The target was the bacterial 3-demethylubiquinone-9 3-methyltransferase domain protein.

Target sequence: MNGQRFSAYNGGPEFKFSWGVSFMIHVETQKEVDHYWNALSEGGKELMCGWVEDKFGMVWQVTPNILLELISHKDPIKREKATQAMLKMRKIDISVLKEAVK

Starting nanobody, numbered sequentially along the chain: QVQLVESGGGLVQAGGSLRLSCAASGSTKIPFYVGWYRQAPGKQRELVAAILMPIYILYADSVKGRFTLSRDNAKNTVYLQMNSLKPEDTAVYYCNVMSYQPYWGQGTQVTVSS

All structures and changes in binding described here were predicted by computer, and none was measured experimentally.

The first variant combined Y56A in CDR2 with S99D in CDR3. Y56 had rested against target I71 and S72 and hydrogen-bonded to the I71 backbone, while S99 made a backbone hydrogen bond with target M48. The variant scored level with the starting design, which remained the parent. A56 made no lasting contact, but D99 kept the bond to M48, which requires no particular side chain. The nanobody also shifted, bringing its I30 against target L47 and M48, which may have offset the lost tyrosine.

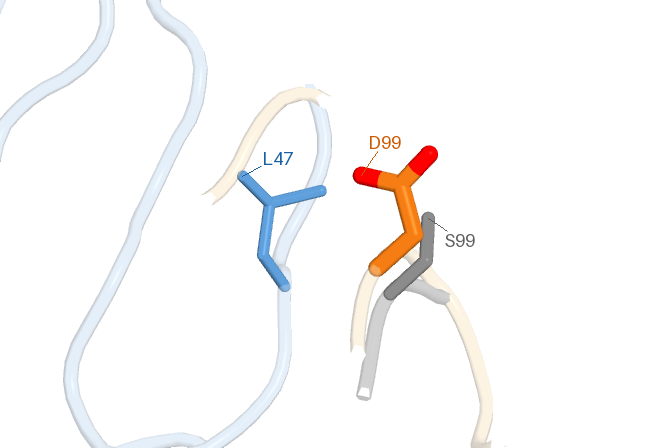
S99D near target L47, with the old side chain in gray, the new one in orange and target residues in blue. Dashes in these pictures mark polar contacts in a single prediction; the text counts only contacts that most of the models share.

K29A in CDR1 was paired with S99Y. K29 had formed a salt bridge with target E53, and S99 held the backbone bond to target M48. By the model, this variant was far less likely to bind, and it could not be placed reliably on the target. Losing the charge pair may have mattered, but that effect could not be separated from the added bulk at position 99.

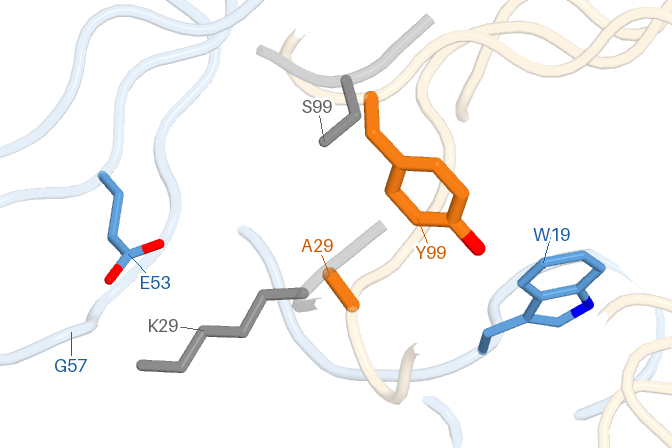
S99Y and K29A with target W19, E53 and G57.

F32I and Y100F altered aromatic residues in CDR1 and CDR3. F32 had contacted target S22 and W51. Y100 lay against target K45 and L47, with a hydrogen bond to E53 and another from its backbone to R90. The pair was predicted to impair binding severely, and no dependable complex emerged. Phenylalanine lacks the hydroxyl suited to bonding with E53, and isoleucine offers W51 no flat ring, so either could have contributed.

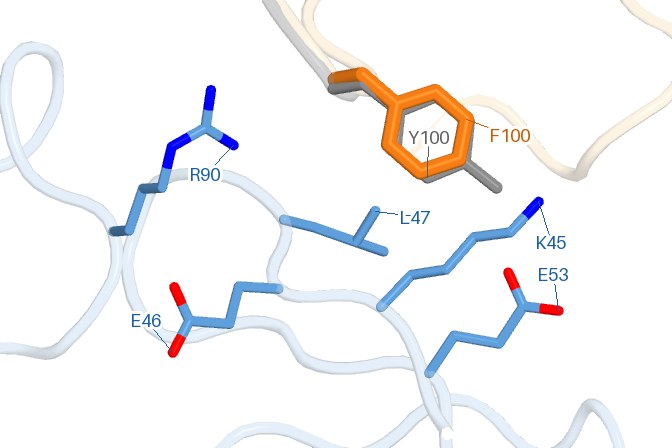
Y100F with target K45, E46, L47, E53 and R90.

The next variant carried P31A, Y33F and P54R. In CDR1, P31 had touched target W51 and Y33 target L87, while P54 in CDR2 sat among target Y9, M24 and W51. The result was a much poorer predicted binder whose position was uncertain. A long, charged arginine would plausibly fit badly in that nonpolar site, although replacing both prolines could also have loosened the loops.

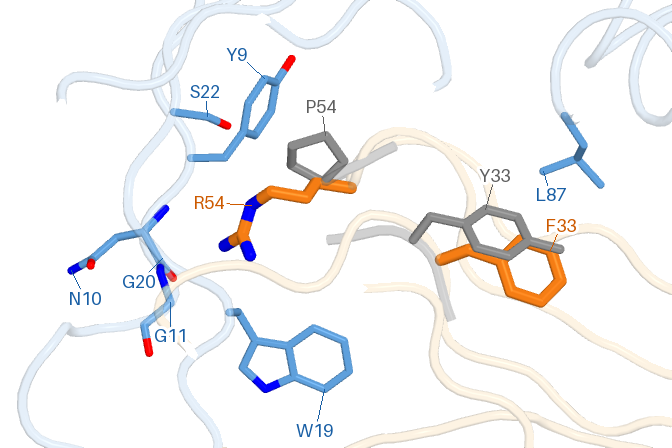
P54R and Y33F with target residues including Y9, W19, S22 and L87.

L58N and Y100D replaced the CDR2 leucine lying against target R79 and T83 and the tyrosine contacting target K45, L47, E53 and R90. The modelled interaction was essentially unchanged, and the parent was retained. N58 only grazed the target. D100 stayed beside K45 and kept the backbone bond to R90, though the binder's K29 lost its salt bridge. The tyrosine ring thus seemed dispensable, at least with an acid in its place near these basic residues.

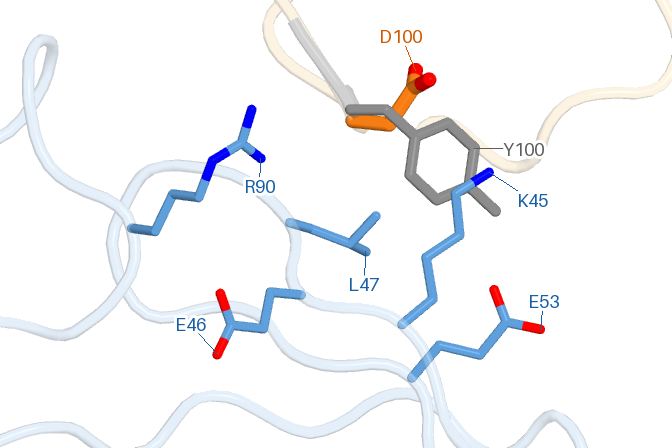
Y100D with target K45, E46, L47, E53 and R90.

L52E was combined with Y100F. L52 in CDR2 had nestled against target I71, T83 and M86, and Y100 still made its contacts with target K45, L47, E53 and R90. This variant scored far below the parent and had no well-defined binding position. Burying a carboxylate in a largely nonpolar patch is costly, which offered one explanation, but Y100F had now appeared in both this and an earlier steep decline.

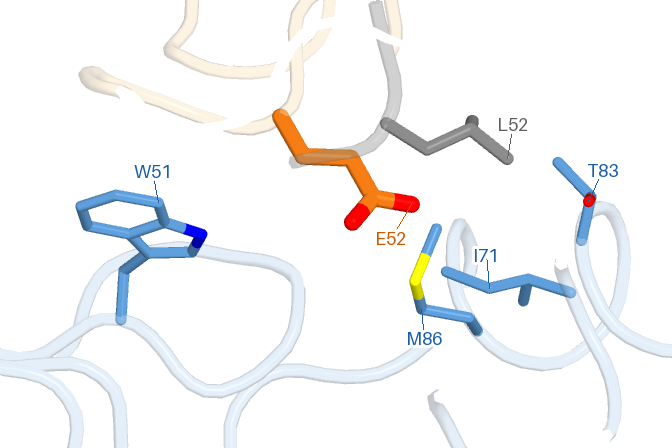
L52E with target W51, I71, T83 and M86.

P31E, Y100Q and Q101I changed the proline on target W51, the tyrosine between target K45, L47, E53 and R90, and a CDR3 glutamine that brushed target M48. The modelled interaction became far weaker, leaving no trustworthy contacts to inspect. As in the earlier variant that replaced P31, the loop may have lost a useful constraint, but no single substitution could be blamed.

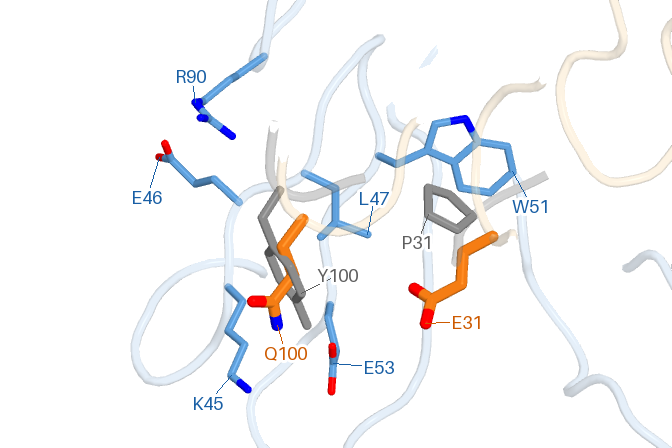
Y100Q and P31E, overlaid on the parent's pose, with target residues including K45, W51, E53 and R90.

F32Y and M98I were conservative substitutions. F32 had touched target S22 and W51, and M98 in CDR3 had touched target M48, C49 and L87. Predicted binding hardly moved, so neither was kept. Y32 preserved the old contacts and reached target V59, whereas I98 held M48 and C49 but lost L87. These small gains and losses may have cancelled.

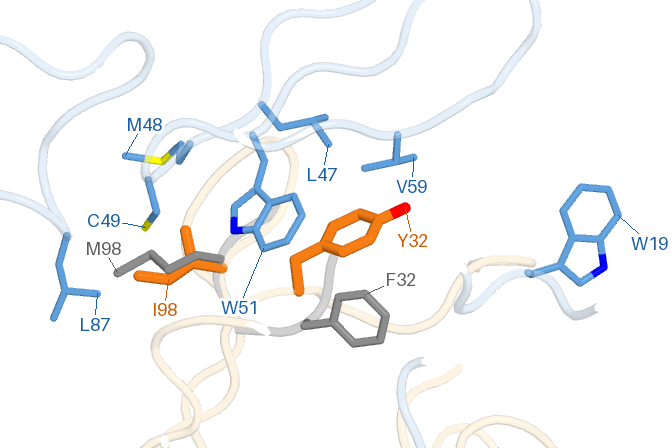
F32Y and M98I with target residues including M48, C49, W51, V59 and L87.

F32P was then paired with Y100D, removing the ring beside target S22 and W51 and the ring beside target K45, L47 and E53. The variant was a better predicted binder and became the parent. P32 contacted target W51 and V59, D100 kept the backbone bond to target R90, and the binder's P102 came against target M48. Proline may have stiffened CDR1 while still presenting a nonpolar surface. Y100D had left the outcome unchanged alongside L58N, which hinted at a role for P32 without isolating it.

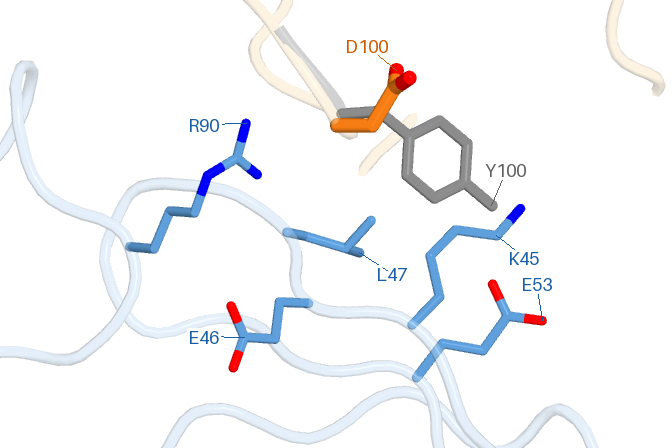
Y100D with target K45, E46, L47, E53 and R90.

L52I and M53L reshaped the hydrophobic part of CDR2. In the new parent, L52 touched target I71, T83 and M86, and M53 reached target M24, T63, L67, L68 and I71. The variant scored below the parent. I52 retained only M86 and L53 only I71. The branched replacements apparently filled the site less well in this arrangement of the loop, despite similar hydrophobicity.

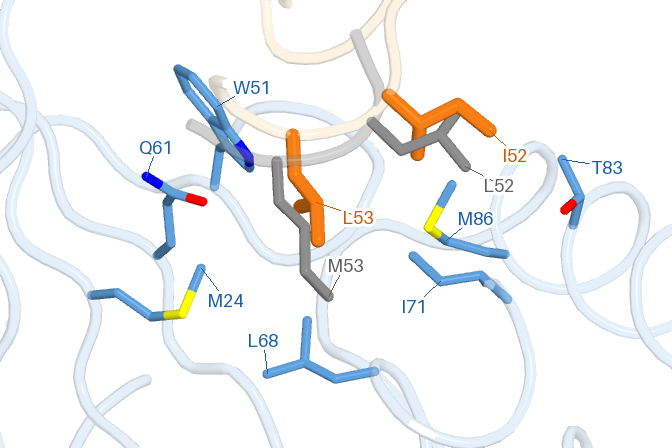
M53L and L52I with target residues including M24, L68, I71, T83 and M86.

P32E, Y33W, L52S and S99T were introduced together. P32 had contacted target W51 and V59, Y33 target L87, and L52 the target's I71, T83 and M86, while S99 bonded to the target M48 backbone. The model judged binding much less likely and found no convincing arrangement. Putting polar residues at the nonpolar contacts of positions 32 and 52 was a plausible cause, though the larger ring at 33 might also have interfered.

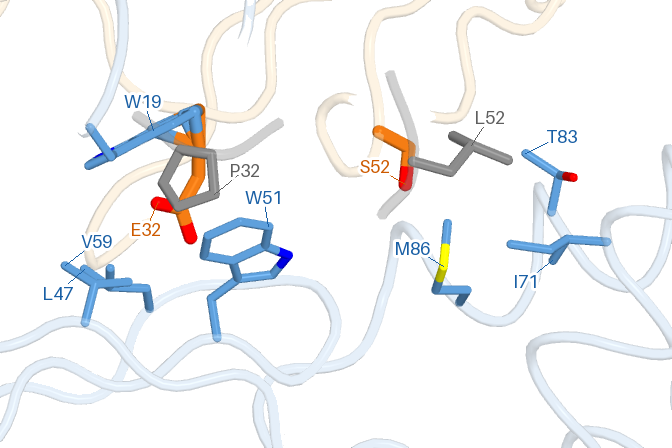
P32E and L52S with target residues including W51, V59, I71, T83 and M86.

Another variant brought together Y56V, L58N and S99Y. Y56 had lain along target L68, I71 and S72 and bonded to the I71 backbone. L58 by now only skimmed target I71, R79 and T83, and S99 kept its bond to target M48. The modelled interaction grew stronger, and all three were carried forward.

The nanobody settled into a different position, with V56 lightly touching I71 and N58 against R79. Y99 kept the M48 bond and added contact with target L47 and a hydrogen bond to target E53, while the binder's D100 formed a salt bridge with target K45. Y99 had seemingly taken over the former role of Y100. This might explain why S99Y fared differently earlier, when Y100 still occupied that site, although K29A had accompanied it then.

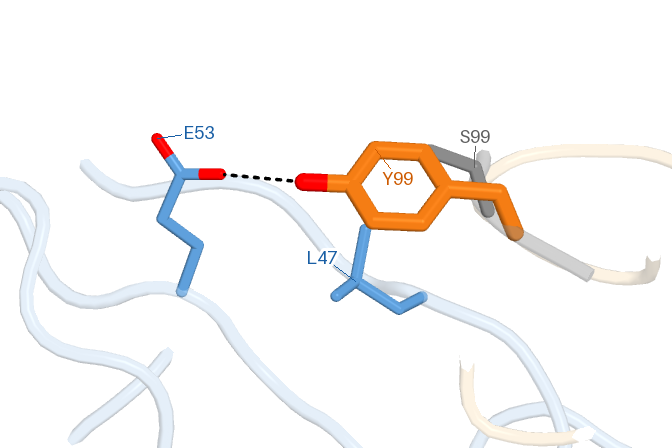
S99Y with target L47 and E53.

L52T, N58D, Y99T and P102S followed. L52 had touched target I71 and T83, N58 target R79, Y99 target L47, M48 and E53, and P102 target M48. The set was predicted to impair binding and was discarded. D58 gained a salt bridge with R79, but T52 touched only target M86, T99 kept only the backbone bond, and S102 lost steady contact. The new charge pair apparently could not repay the losses elsewhere, most of them nonpolar.

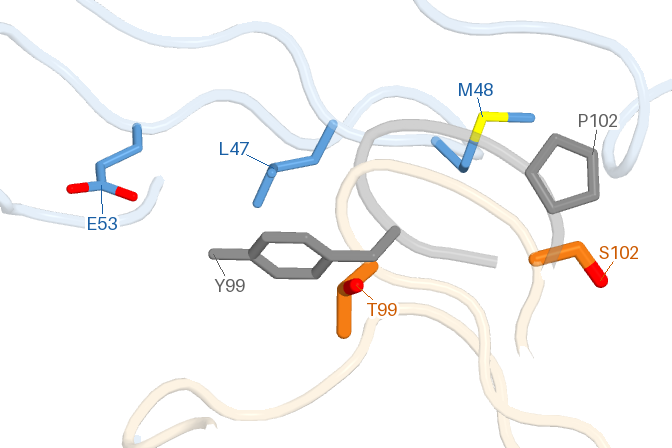
Y99T and P102S with target L47, M48 and E53.

P54G, M98A, Q101G and P102I altered CDR2 and CDR3. P54 had rested on target W51 and M98 on target M48 and L87, while P102 contacted M48 and Q101 just reached it. This variant scored above the parent and replaced it. A98 still touched M48, but G54, G101 and I102 made only glancing contacts, so the new side chains did little to explain the gain. Smaller residues may have let the loops settle: the binder's M53 gained a backbone hydrogen bond to target Q61 and contact with target L67, and framework V78 met target W19.

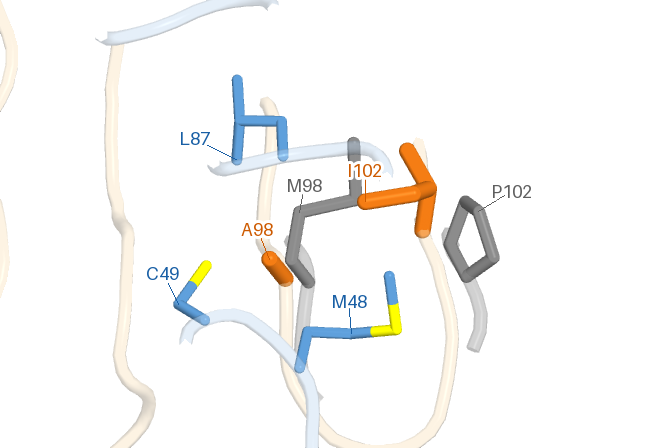
M98A and P102I with target M48, C49 and L87.

I30R and P31F in CDR1 were combined with M53L. I30 had touched target W19 and W51, and P31 touched W19. M53 lay among target W51, T63, L67 and M86, with its backbone bonded to Q61. By the model, the variant was more likely to bind, and it became the parent.

R30 lay against W51, where arginine can favorably meet an aromatic ring, while F31 made only slight contact. L53 kept W51, L67, M86 and the Q61 bond, and exchanged T63 for target I71. The binder's I55 also gained target M24, and its I102 target L87. M53L had earlier been part of a poorer variant, so leucine may have suited only the repositioned loop, though its own contribution was not isolated.

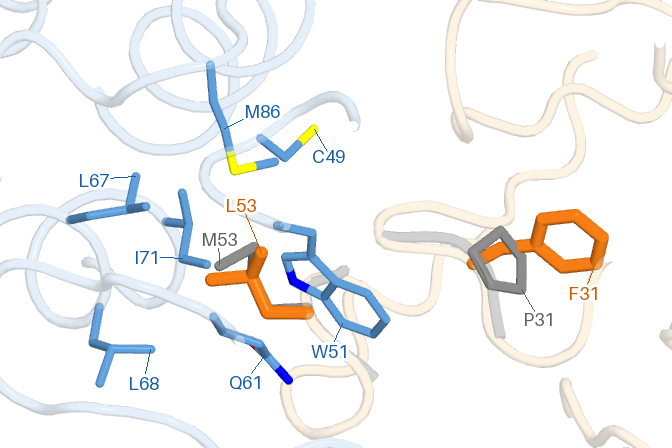
M53L and P31F with target residues including W51, Q61, L67, I71 and M86.

R30Y, F31Y, L52I and G101S came next. R30 contacted target W51 and L52 target I71 and T83, while F31 was only marginally in touch with W51 and G101 with target M48. The variant was neither a better nor a poorer predicted binder, and the parent stood. Y30 spread across target G20, V21, S22, W51 and V59, and I52 touched I71 and M86. However, the binder's I102 lost M48 and L87, perhaps cancelling any benefit of the broader CDR1 contact.

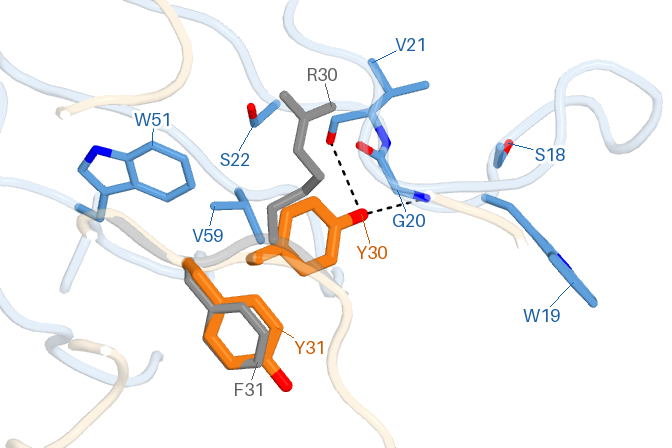
R30Y and F31Y with target residues including G20, V21, S22, W51 and V59.

L53V, Y59R and Y99D were tested as a group. L53 had filled the site formed by target W51, L67, I71 and M86, Y59 in CDR2 grazed target R79, and Y99 lay on target L47. The modelled interaction weakened sharply. V53 and D99 kept their backbone bonds to target Q61 and M48 but lost their side-chain contacts, and R59 found no stable partner. Valine was probably too short for the site. Aspartate at 99 had been tolerated in the first variant, but there it had displaced no ring.

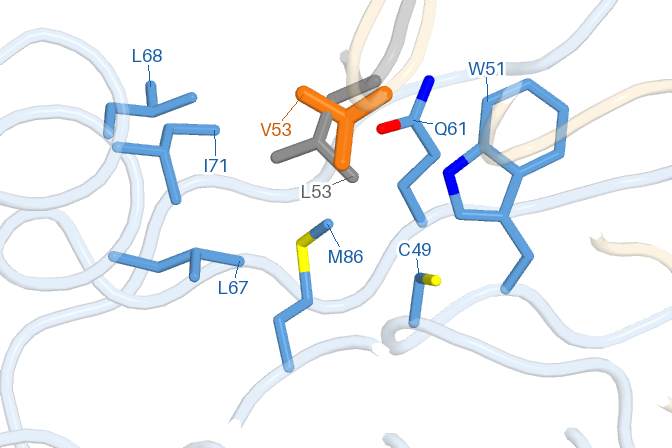
L53V with target residues including W51, Q61, L67, I71 and M86.

Y33R and G101W replaced the tyrosine resting on target T83 and L87 and the glycine at the edge of target M48. Together they were predicted to impair binding greatly. R33 retained only L87, and W101 merely brushed M48 and target R90. The binder's A98 lost M48 and its I102 lost L87, suggesting that the bulky tryptophan disturbed CDR3, although a charge beside L87 may also have been unfavorable.

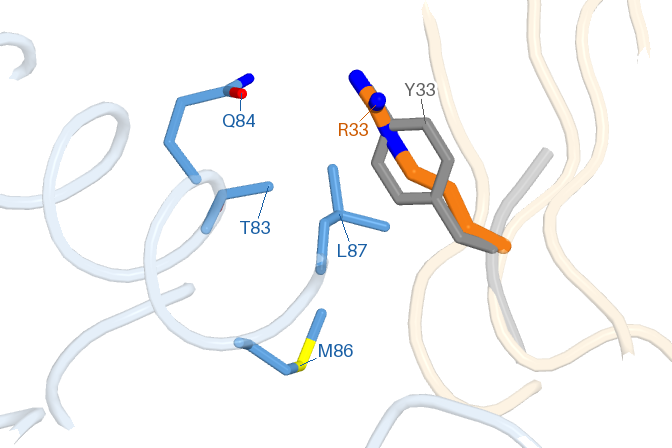
Y33R with target T83, Q84, M86 and L87.

K29A, I55D and V56I changed a lysine that no longer held any steady contact, the isoleucine on target Y9 and M24, and the valine on target I71 and S72. The variant scored about the same as the parent and was not adopted. A29 and D55 made no persistent contact, and I56 touched only I71. The original K29 salt bridge had already gone, and the contacts of I55 appeared expendable.

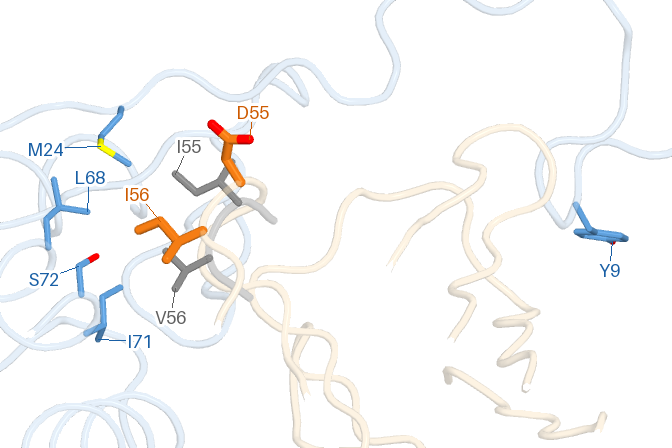
V56I and I55D with target Y9, M24, L68, I71 and S72.

The best design overall was the parent obtained with I30R, P31F and M53L. It also carried F32P, P54G, Y56V, L58N, M98A, Y99 from S99Y, Y100D, Q101G and P102I. It was a far better predicted binder than the starting nanobody, and its interface was modelled with confidence.

Final sequence: QVQLVESGGGLVQAGGSLRLSCAASGSTKRFPYVGWYRQAPGKQRELVAAILLGIVINYADSVKGRFTLSRDNAKNTVYLQMNSLKPEDTAVYYCNVAYDGIYWGQGTQVTVSS

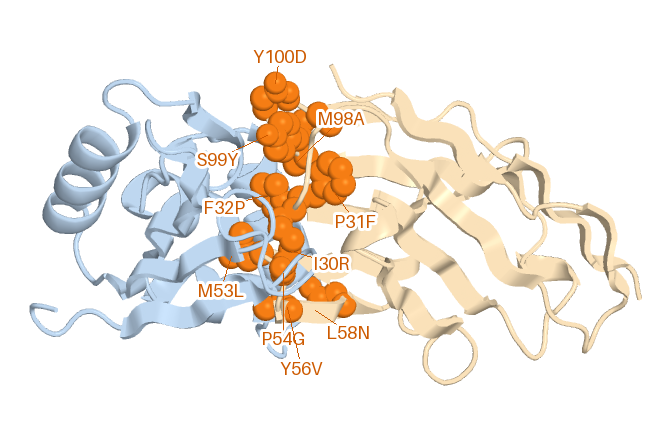
The final complex, with the target in pale blue, the binder in pale orange and side chains that differ from the start as orange spheres.

The predictions favored a mainly hydrophobic interface secured by backbone hydrogen bonds, although every substitution was tested in combination. In CDR2, they favored leucine at 52 against target I71 and T83, and leucine or methionine at 53, depending on loop position, to reach the site around target W51, L67, I71 and M86. In CDR1, proline at 32 suited target M48, C49 and W51, and tyrosine at 33 suited target T83 and L87. In CDR3, the preferred arrangement placed tyrosine at 99 on target L47, aspartate at 100 beside target K45, small residues at 98 and 101, and a nonpolar residue at 102 near target M48. The backbones of binder residues 53, 99 and 100 bonded to target Q61, M48 and R90, respectively.

Binder positions 30, 55 and 56 appeared more tolerant. The predictions disfavored variants with a polar residue at 52, a short side chain at 53, a charge at 32, 33 or 54, tryptophan at 101, or loss of the tyrosine at 99 once it was in place.